# Tuning a minibinder against the Streptomyces K structural protein

The target is the K structural protein from Streptomyces, or possibly one domain of it: MSAPSAHPRHGRRFGVDIQPITSTETVTADRAWLMNLHGSGMNTTITLDVTKFTSGTHYVAASGPLMPYHRFKSGLPLGRLTASGLYAPYKADATDGSEVLAGLLATETTFNPTTTKVAAALLVHGQVKTAKLPVALTVPAAEDRTDSIVFTA

The starting minibinder is: QNFFSSDEEFLDFLEEMQLYFLRYASGAEEDRFMDRYIAQGAEGSPDALMRMFLEFVREFRRRQ

Computed backbone of the complex, before any changes:
């Protein structure tokens, strides 16, 4: 009895009847940057400030019927904005809180282009291949991080 | 309350919630939901997000 969706990670009900937006889901949890696929804990729930992200660099724009919405790339390095508590791209030369690496965006995250805030998961533990991240990362010194990720070449 | 027994279950929930918002809610409705979630100090709690989302869906269905 698994005919309702080809969606990844399906097979559970959360007490909500949600109809699929598409009949063939091409959005996958592509996490080639993540070396340890078995986690023992939960990712932290965060809220992204969409206005701080750039199309192409951070998300793939909608491109027709098979991809009708925007998608944030998994593995984006993120920092927490001190003024709002929302999350933005990690930027080592910032002064707004995003100069402190908080973790990585745990999965691809779809969003409506008109939304300014998007719920997401922050990965704070694990082993990560830095070269496979969607954007270049120079791993900061310990005093400029709050994550517990082991970055490898 | 423990809605999720694994990271995979939580990530599946996020994706389903995002698809629900994309199908049934305007960006403004989603922003108001997120503002309420943030205002309750529930950020960082997967269970709190799930509880609030289920309430949102119930309210949405009642108006249909």
């Amino acid at each position: 009895m698994s005919a309702p969706s080809a969606h990844p990670r399906h097979g559970r009900r959360f007490g909500v009847d949600i109809q699929p937006i598409t009949s063939t889901e091409t959005v996958t949890a592509d996490r080639a940057w993540l070396m340890n696929l078995h986690g023992s804990g939960m990712n932290t729930t965060i809220t992204l400030d969409v206005t701080k992200f750039t199309s192409g660099t951070h998300y793939v724009a909608a491109s027709g019927p098979l991809m009708p919405y925007h998608r944030f790339k998994s593995g984006l390095p993120l920092g927490r904005l001190t003024a709002s508590g929302l999350y933005a791209p990690y930027k080592a030369d910032a002064t707004d809180g995003s100069e402190v690496l908080a973790g990585l965006l745990a999965t691809e995250t779809t969003f409506n282009p008109t939304t300014t805030k998007v719920a997401a998961a922050l990965l704070v533990h694990g082993q990560v291949k830095t070269a496979k991240l969607p954007v270049a990362l120079t791993v900061p010194a310990a005093e400029d991080r709050t994550d517990s990720i082991v970055f490898t070449a | 309350q423990n809605f999720f027994s694994s990271d995979e279950e939580f990530l599946d929930f996020l994706e389903e919630m995002q698809l629900y918002f994309l199908r049934y809610a305007s960006g403004a409705e989603e922003d108001r939901f997120m503002d309420r979630y943030i205002a309750q100090g529930a950020e960082g709690s997967p269970d709190a997000l799930m509880r609030m989302f289920l309430e949102f869906v119930r309210e949405f269905r009642r108006r249909q």

All structures and binding effects described here, however plausible, are computed rather than measured.

## Helix 1 and the target surface around M42

The first variant is F10->Q + F13->N + R23->L + M34->S. Binder F10 rests on target M42, N43, T45 and A121, and binder M34 on target T47, K117 and A119; the other two lack steady contacts. The predicted effect is strongly negative. No reliable pose emerges, plausibly because polar groups replace hydrophobic anchors.

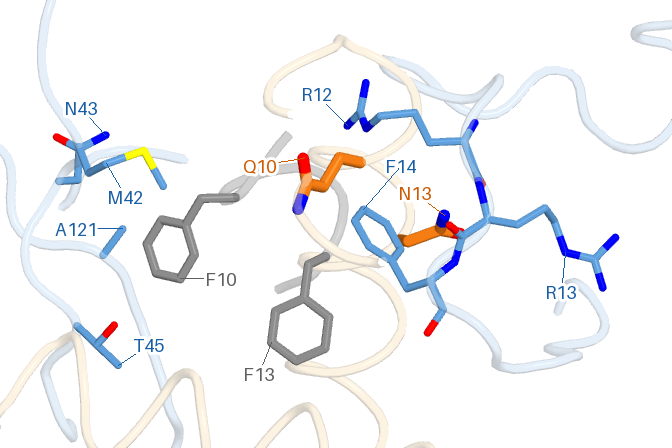
F10->Q + F13->N overlaid on the earlier pose near target F14, M42 and A121, with old side chains gray, new ones orange and target residues blue. In every panel, a dashed line is a polar contact in that particular model; the description keeps to bonds found in a majority of the models.

In D7->A + F13->T + M50->R, only binder D7 starts with a steady partner, target M42. The variant underperforms badly in silico. The binder shifts, and its A7 only grazes target N43. A charge at position 50 may also disturb the binder's own core.

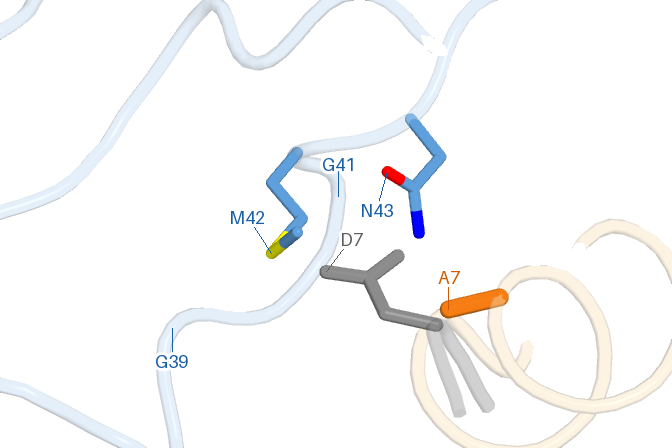
D7->A beside target M42 and N43.

## Contacts with target Y69, T47 and K117

Next comes L22->V + I38->D + E43->Q. Binder L22 lies against target Y69, F111 and N112, binder I38 against target T47, and binder E43 against target I46 while hydrogen-bonding to T47. This is a better predicted binder and becomes the running best. The new D38 hydrogen-bonds to target T47 and forms a salt bridge with K117. Binder V22 trades target N112 for T110, and binder Q43 bonds to the target's G85 backbone. The charge pairing is a likely contributor, though no replacement is tested alone.

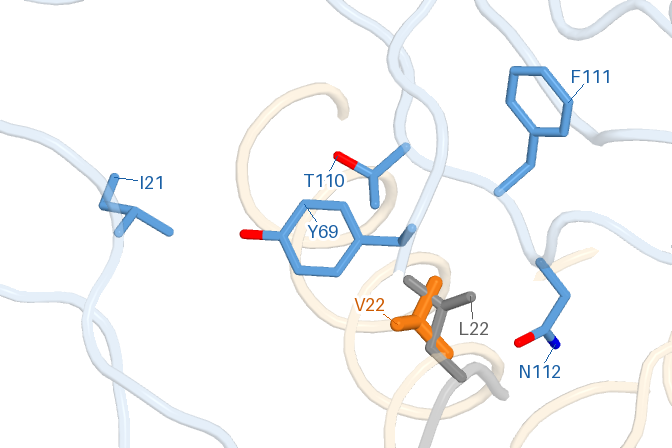
L22->V among target Y69, T110, F111 and N112.

D12->E + E15->V + D35->L changes two acids without steady contacts and binder D35, which pairs with target K117. The predicted effect is negative. Binder V15 reaches target V27, but binder L35 hardly meets the lysine. The added packing apparently cannot repay the lost salt bridge.

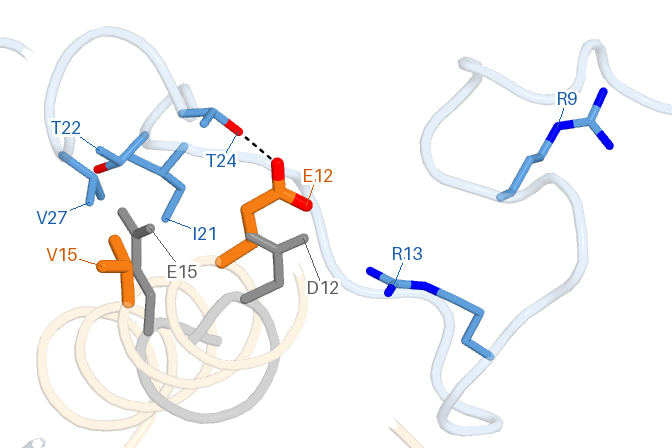
D12->E + E15->V near target R13 and V27.

## Helix 1 against target N43 and A119 to A121

In D7->N + F10->W + F13->M, binder D7 begins hydrogen-bonded to target N43, binder F10 sits among target M42, N43, T45 and A121, and binder F13 has no steady partner. The result is a poorer predicted binder. The new N7 keeps those hydrogen bonds and M13 finds target F14, but binder W10 leaves target A121 as the pose shifts. Tryptophan may be too bulky here.

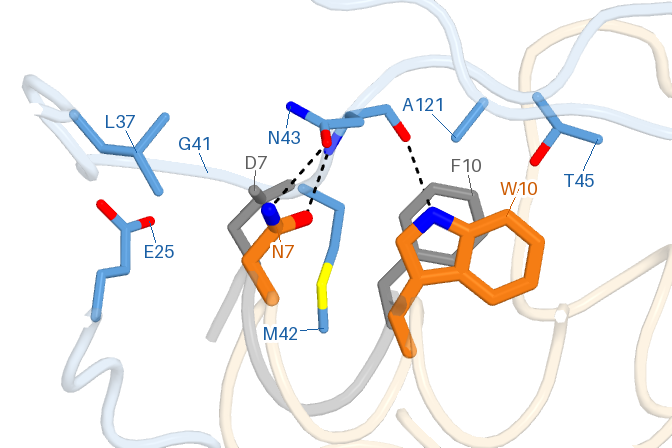
D7->N + F10->W near target M42, N43, T45 and A121.

E8->L + L14->V alters an acid with no steady contact and a leucine spanning target A119, A120 and A121. It underperforms in silico. Binder L8 finds no partner, and V14 reaches only target A120. Alanines protrude very little, so covering them probably takes the longer reach of leucine.

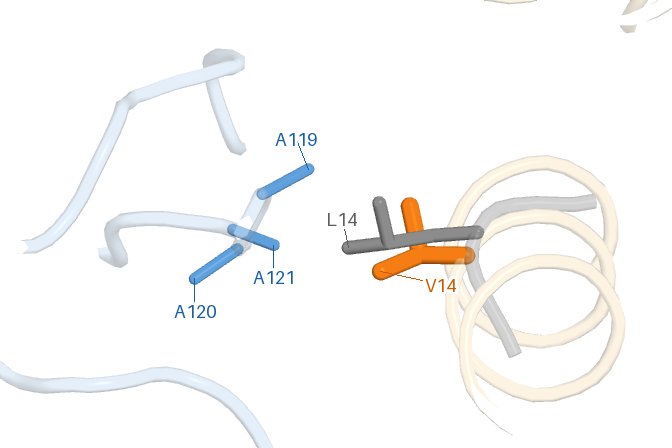
L14->V facing target A119, A120 and A121.

E15->N + E16->Y + G27->L + D35->E involves both of the first two helices. Binder E15 has no steady partner and E16 brushes target F14; binder G27 skims target N112, T114 and T115, and binder D35 pairs with target K117. This is a far poorer predicted binder. With no dependable pose the cause is unclear, though leucine might crowd the target loop where glycine fits.

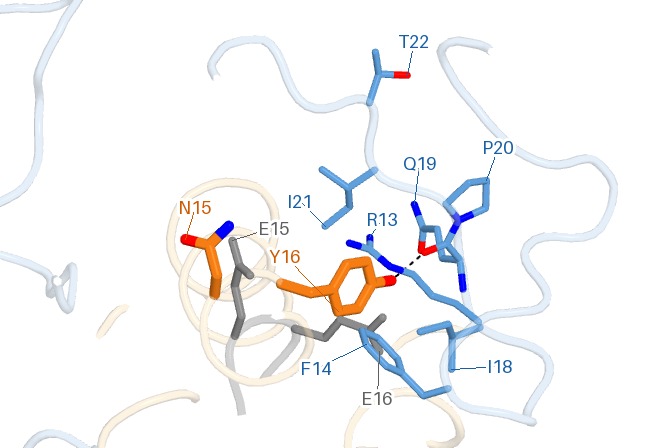
E16->Y + E15->N near target F14, I18 and I21.

With E9->L + L14->E + Q18->K, binder E9 starts without steady contacts and L14 covers the target's alanines, while binder Q18 touches target T109 and bonds to the A119 backbone. The predicted effect is large and negative. Binder K18 preserves that bond, but E14 meets only target A120 and the pose moves. Burying a carboxylate against alanines is probably costly, since their methyl groups cannot replace the water it sheds.

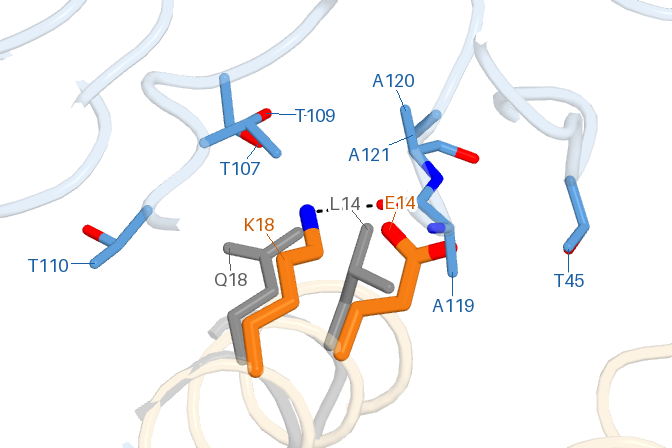
Q18->K + L14->E beside target T109 and A119 to A121.

## The rim and the target segment from T110 to A119

M17->G + R61->Y replaces a methionine grazing target A119 and an arginine close to the like charge of target R12. The variant falls far short in silico. Binder Y61 contacts target A3, and binder G17 has no steady partner. These contacts explain little; glycine's flexibility may destabilize helix 1.

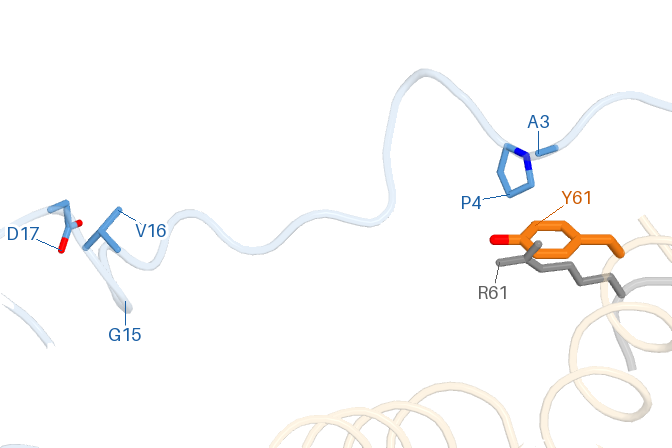
R61->Y near target A3, P4 and V16.

In Y24->S + D31->N + M34->V + D35->R, binder Y24 has no steady partner, whereas D31 hydrogen-bonds to the target's T116 side chain and the backbone of T116 and K117. Binder M34 covers target T47, K117 and A119, and binder D35 pairs with that lysine. The outcome is a much poorer predicted binder. The new N31 keeps only part of the network, V34 misses target A119, and binder R35 brings a positive charge near target K117. Repulsion and lost hydrogen bonds likely add up.

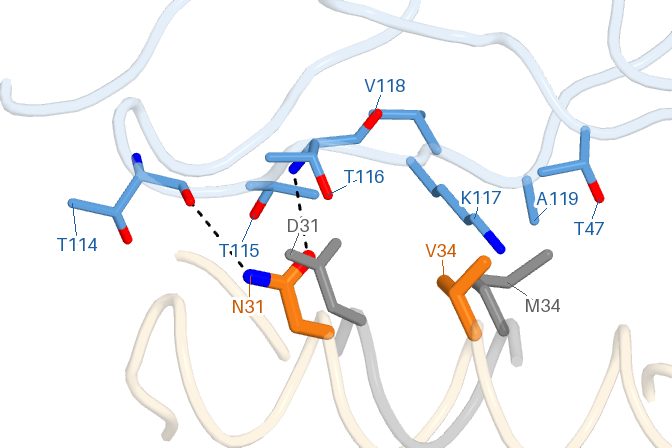
D31->N + M34->V against target T47, T116 and K117.

D7->E + Q18->N + A25->V + M34->L replaces residues that hydrogen-bond to target N43, A119 and N112, respectively, plus the methionine over target T47, K117 and A119. It outperforms the running best in silico, and all four replacements carry forward. The longer E7 forms a salt bridge with target R31, and the shorter N18 bonds to the backbones of target T110 and A119. Binder V25 retains its backbone bond, while L34 settles on target K117 and V118. Adjusting length while keeping chemistry may improve the fit, though individual effects cannot be separated.

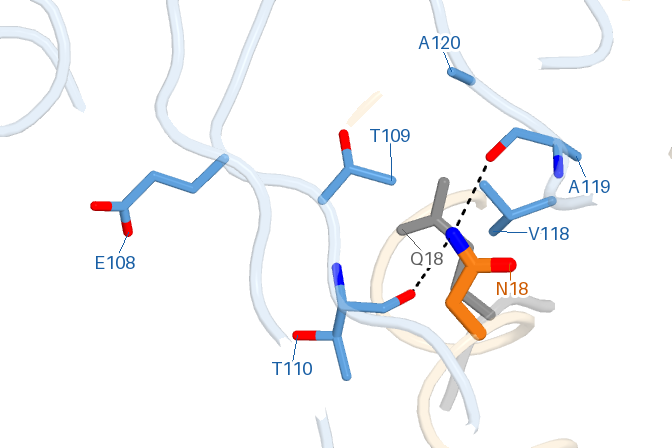
Q18->N between target T110 and A119.

Next is E7->D + F10->S + G27->N + D31->Y. Binder E7 engages target R31 and N43, and binder F10 covers target N43, T45 and A121. Binder G27 and D31 hydrogen-bond along target T114 to K117. The predicted effect is negative. Although the new D7 and N27 make hydrogen bonds, S10 loses steady contact and Y31 merely leans on target K117. Extra polar contacts seem unable to offset losing the phenyl ring and the aspartate network.

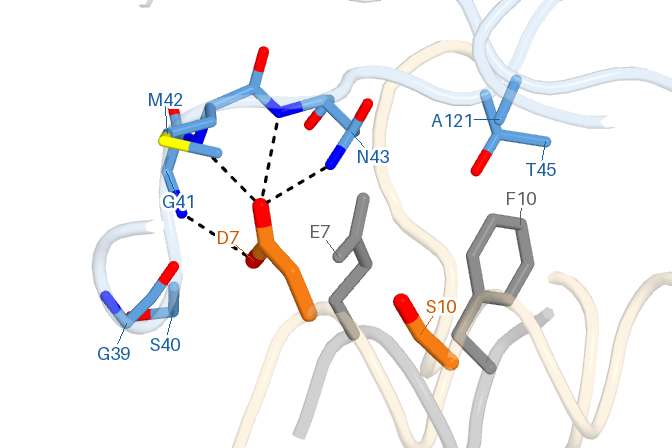
E7->D + F10->S near target G41, M42, N43 and A121.

## The edges of helices 1 and 2

F3->L + E8->A changes two residues with no steady hold on the target. The predicted effect is neutral, and the running best stays. Neither new side chain finds a partner, suggesting that these positions are tolerant.

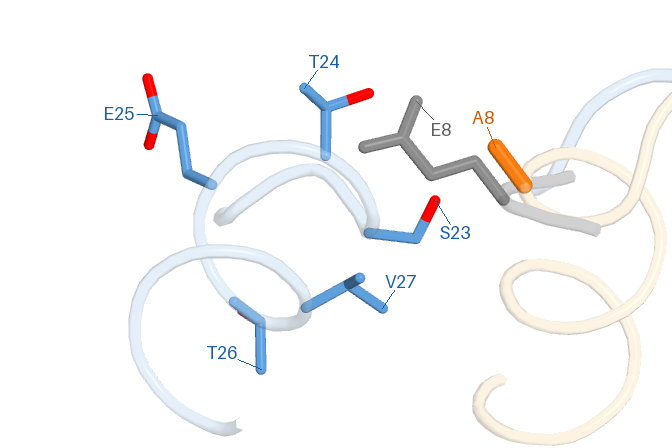
E8->A near target S23, T24 and E25.

In E30->I + S45->D, binder E30 initially rests on target T115, and the backbone of binder S45 bonds to target T45. This variant is a better predicted binder and takes over as the running best. Binder I30 spans target N112 and T115, binder D45 keeps the backbone bond, and binder D38 and Q43 gain contact with target T47. Closer packing in either region could account for the gain.

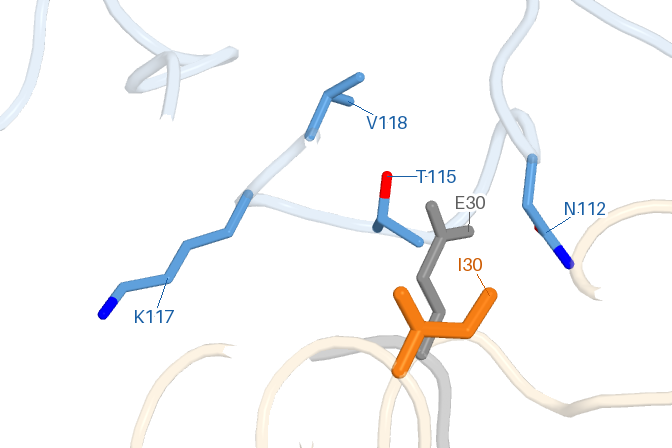
E30->I beside target N112 and T115.

D12->S + Y20->R + R23->Y + G27->D follows. Binder D12 hydrogen-bonds to target S23, binder Y20 and R23 skim target D17 to Q19, and the binder's G27 backbone bonds to target T114. In silico it underperforms severely. No trustworthy pose is available to explain why. Every variant replacing binder G27 loses, hinting that glycine suits this spot, but other changes always accompany it.

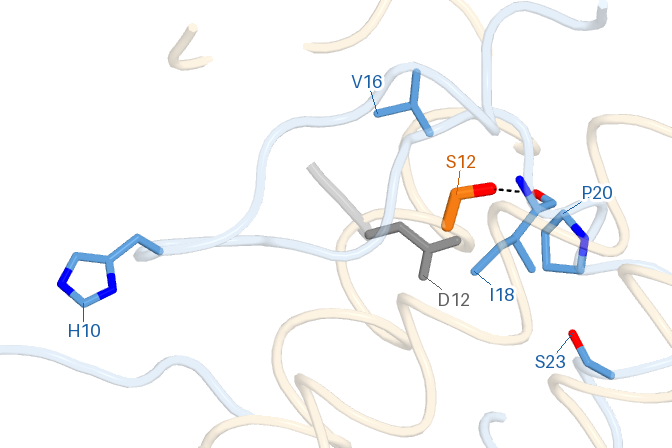
D12->S near target H10, P20 and S23.

E7->D + E16->A shortens one glutamate that engages target R31 and N43 and another lying on target H10 and F14. Predicted binding is essentially unchanged, and neither replacement is kept. Binder D7 holds target N43 without the salt bridge, and binder A16 meets target I18. That bridge therefore seems dispensable, a caution against crediting it with the earlier gain.

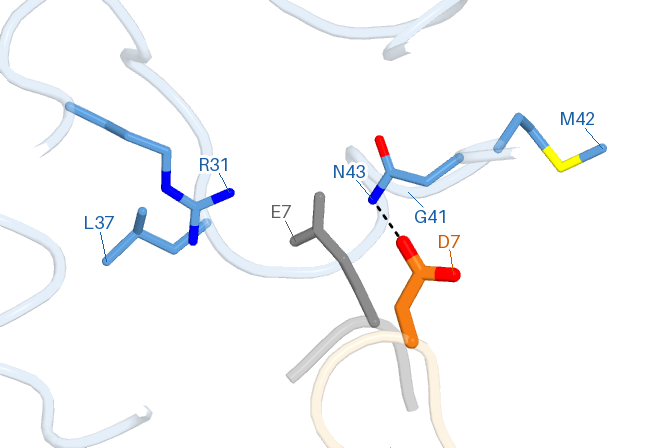
E7->D with target R31 and N43.

## Helix 3 and the face of helix 1

S26->G + L49->Y + R61->N replaces residues with only glancing contacts: the serine with target N112 and T114, the leucine with target T45 and A119, and the arginine with target D17. The result is a poorer predicted binder. The new Y49 presses on target T45, but the pose shifts and binder F10 and L14 lose some of their alanine contacts. The larger ring may lever helix 1 out of place.

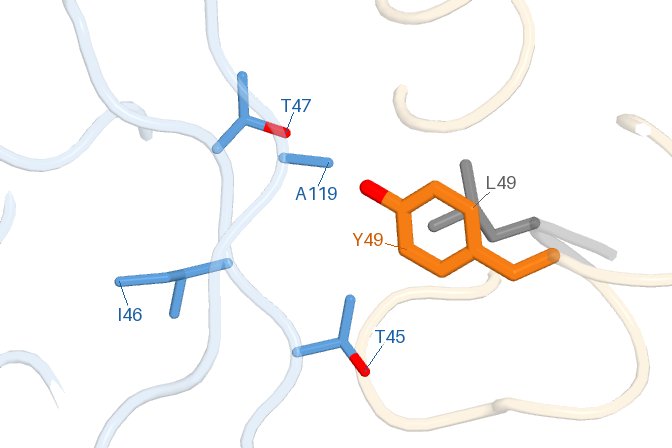
L49->Y near target T45, T47 and A119.

In L11->Y + F21->L + V57->D, binder L11 starts on target T107, the binder's F21 backbone bonds to target N112, and binder V57 rests on target V16. The variant performs about as well as the running best in silico and is not adopted. Binder Y11 spreads over target A106, T107 and A121, while binder L21 and D57 make little contact in the shifted pose. Gains and losses may cancel.

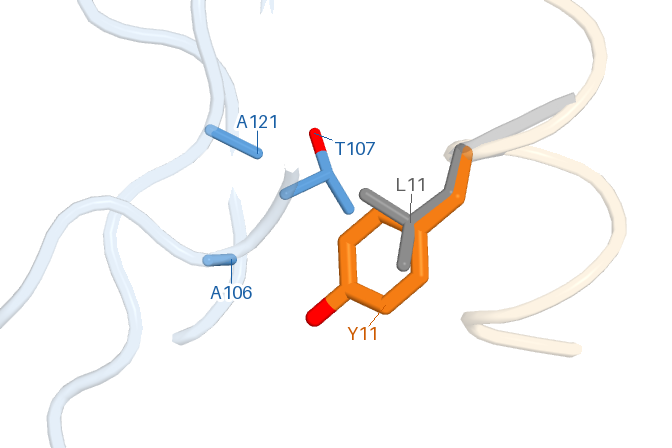
L11->Y beside target A106, T107 and A121, with the old binder overlaid on the new pose.

## What this target wants from a binder

The overall best carries D7->E + Q18->N + L22->V + A25->V + E30->I + M34->L + I38->D + E43->Q + S45->D. It is a far better predicted binder than the starting design, with a confidently modelled interface.

Its sequence is: QNFFSSEEEFLDFLEEMNLYFVRYVSGAEIDRFLDRYDAQGAQGDPDALMRMFLEFVREFRRRQ

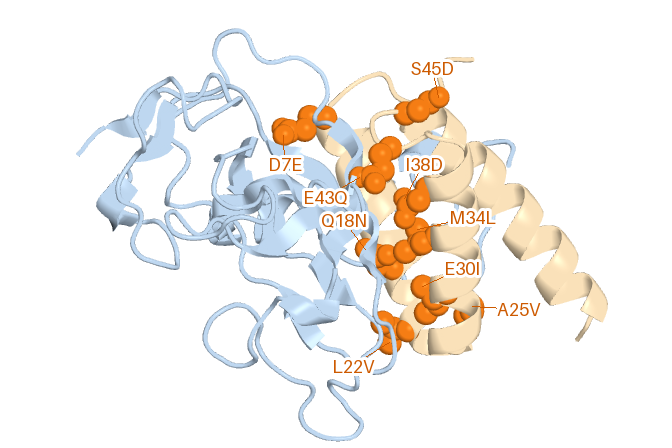
The final complex, with the target pale blue, the binder pale orange and side chains that differ from the start as orange spheres.

On binder helix 1, the predictions favor well-sized hydrophobic side chains: phenylalanine at 10 against target T45 and A121, leucine at 14 across the target's alanines, and valine at 22 by target Y69 and F111. They also favor a short amide at binder position 18 to bond with the target backbone, and accept either acid at 7.

On helix 2, they favor aspartate at 31 for hydrogen bonds to target T116 and K117, and aspartates at 35 and 38 to complement that lysine. Aliphatic side chains at binder positions 30 and 34 supply packing, while the following binder loop hydrogen-bonds to target T45, T47 and G85.

The predictions disfavor polar or oversized residues at binder position 10, short or charged ones at 14, and positive charge near target K117. Replacing binder G27, adding bulk at 49 or putting glycine within helix 1 also looks risky. Because every variant combines replacements, these preferences remain inferences.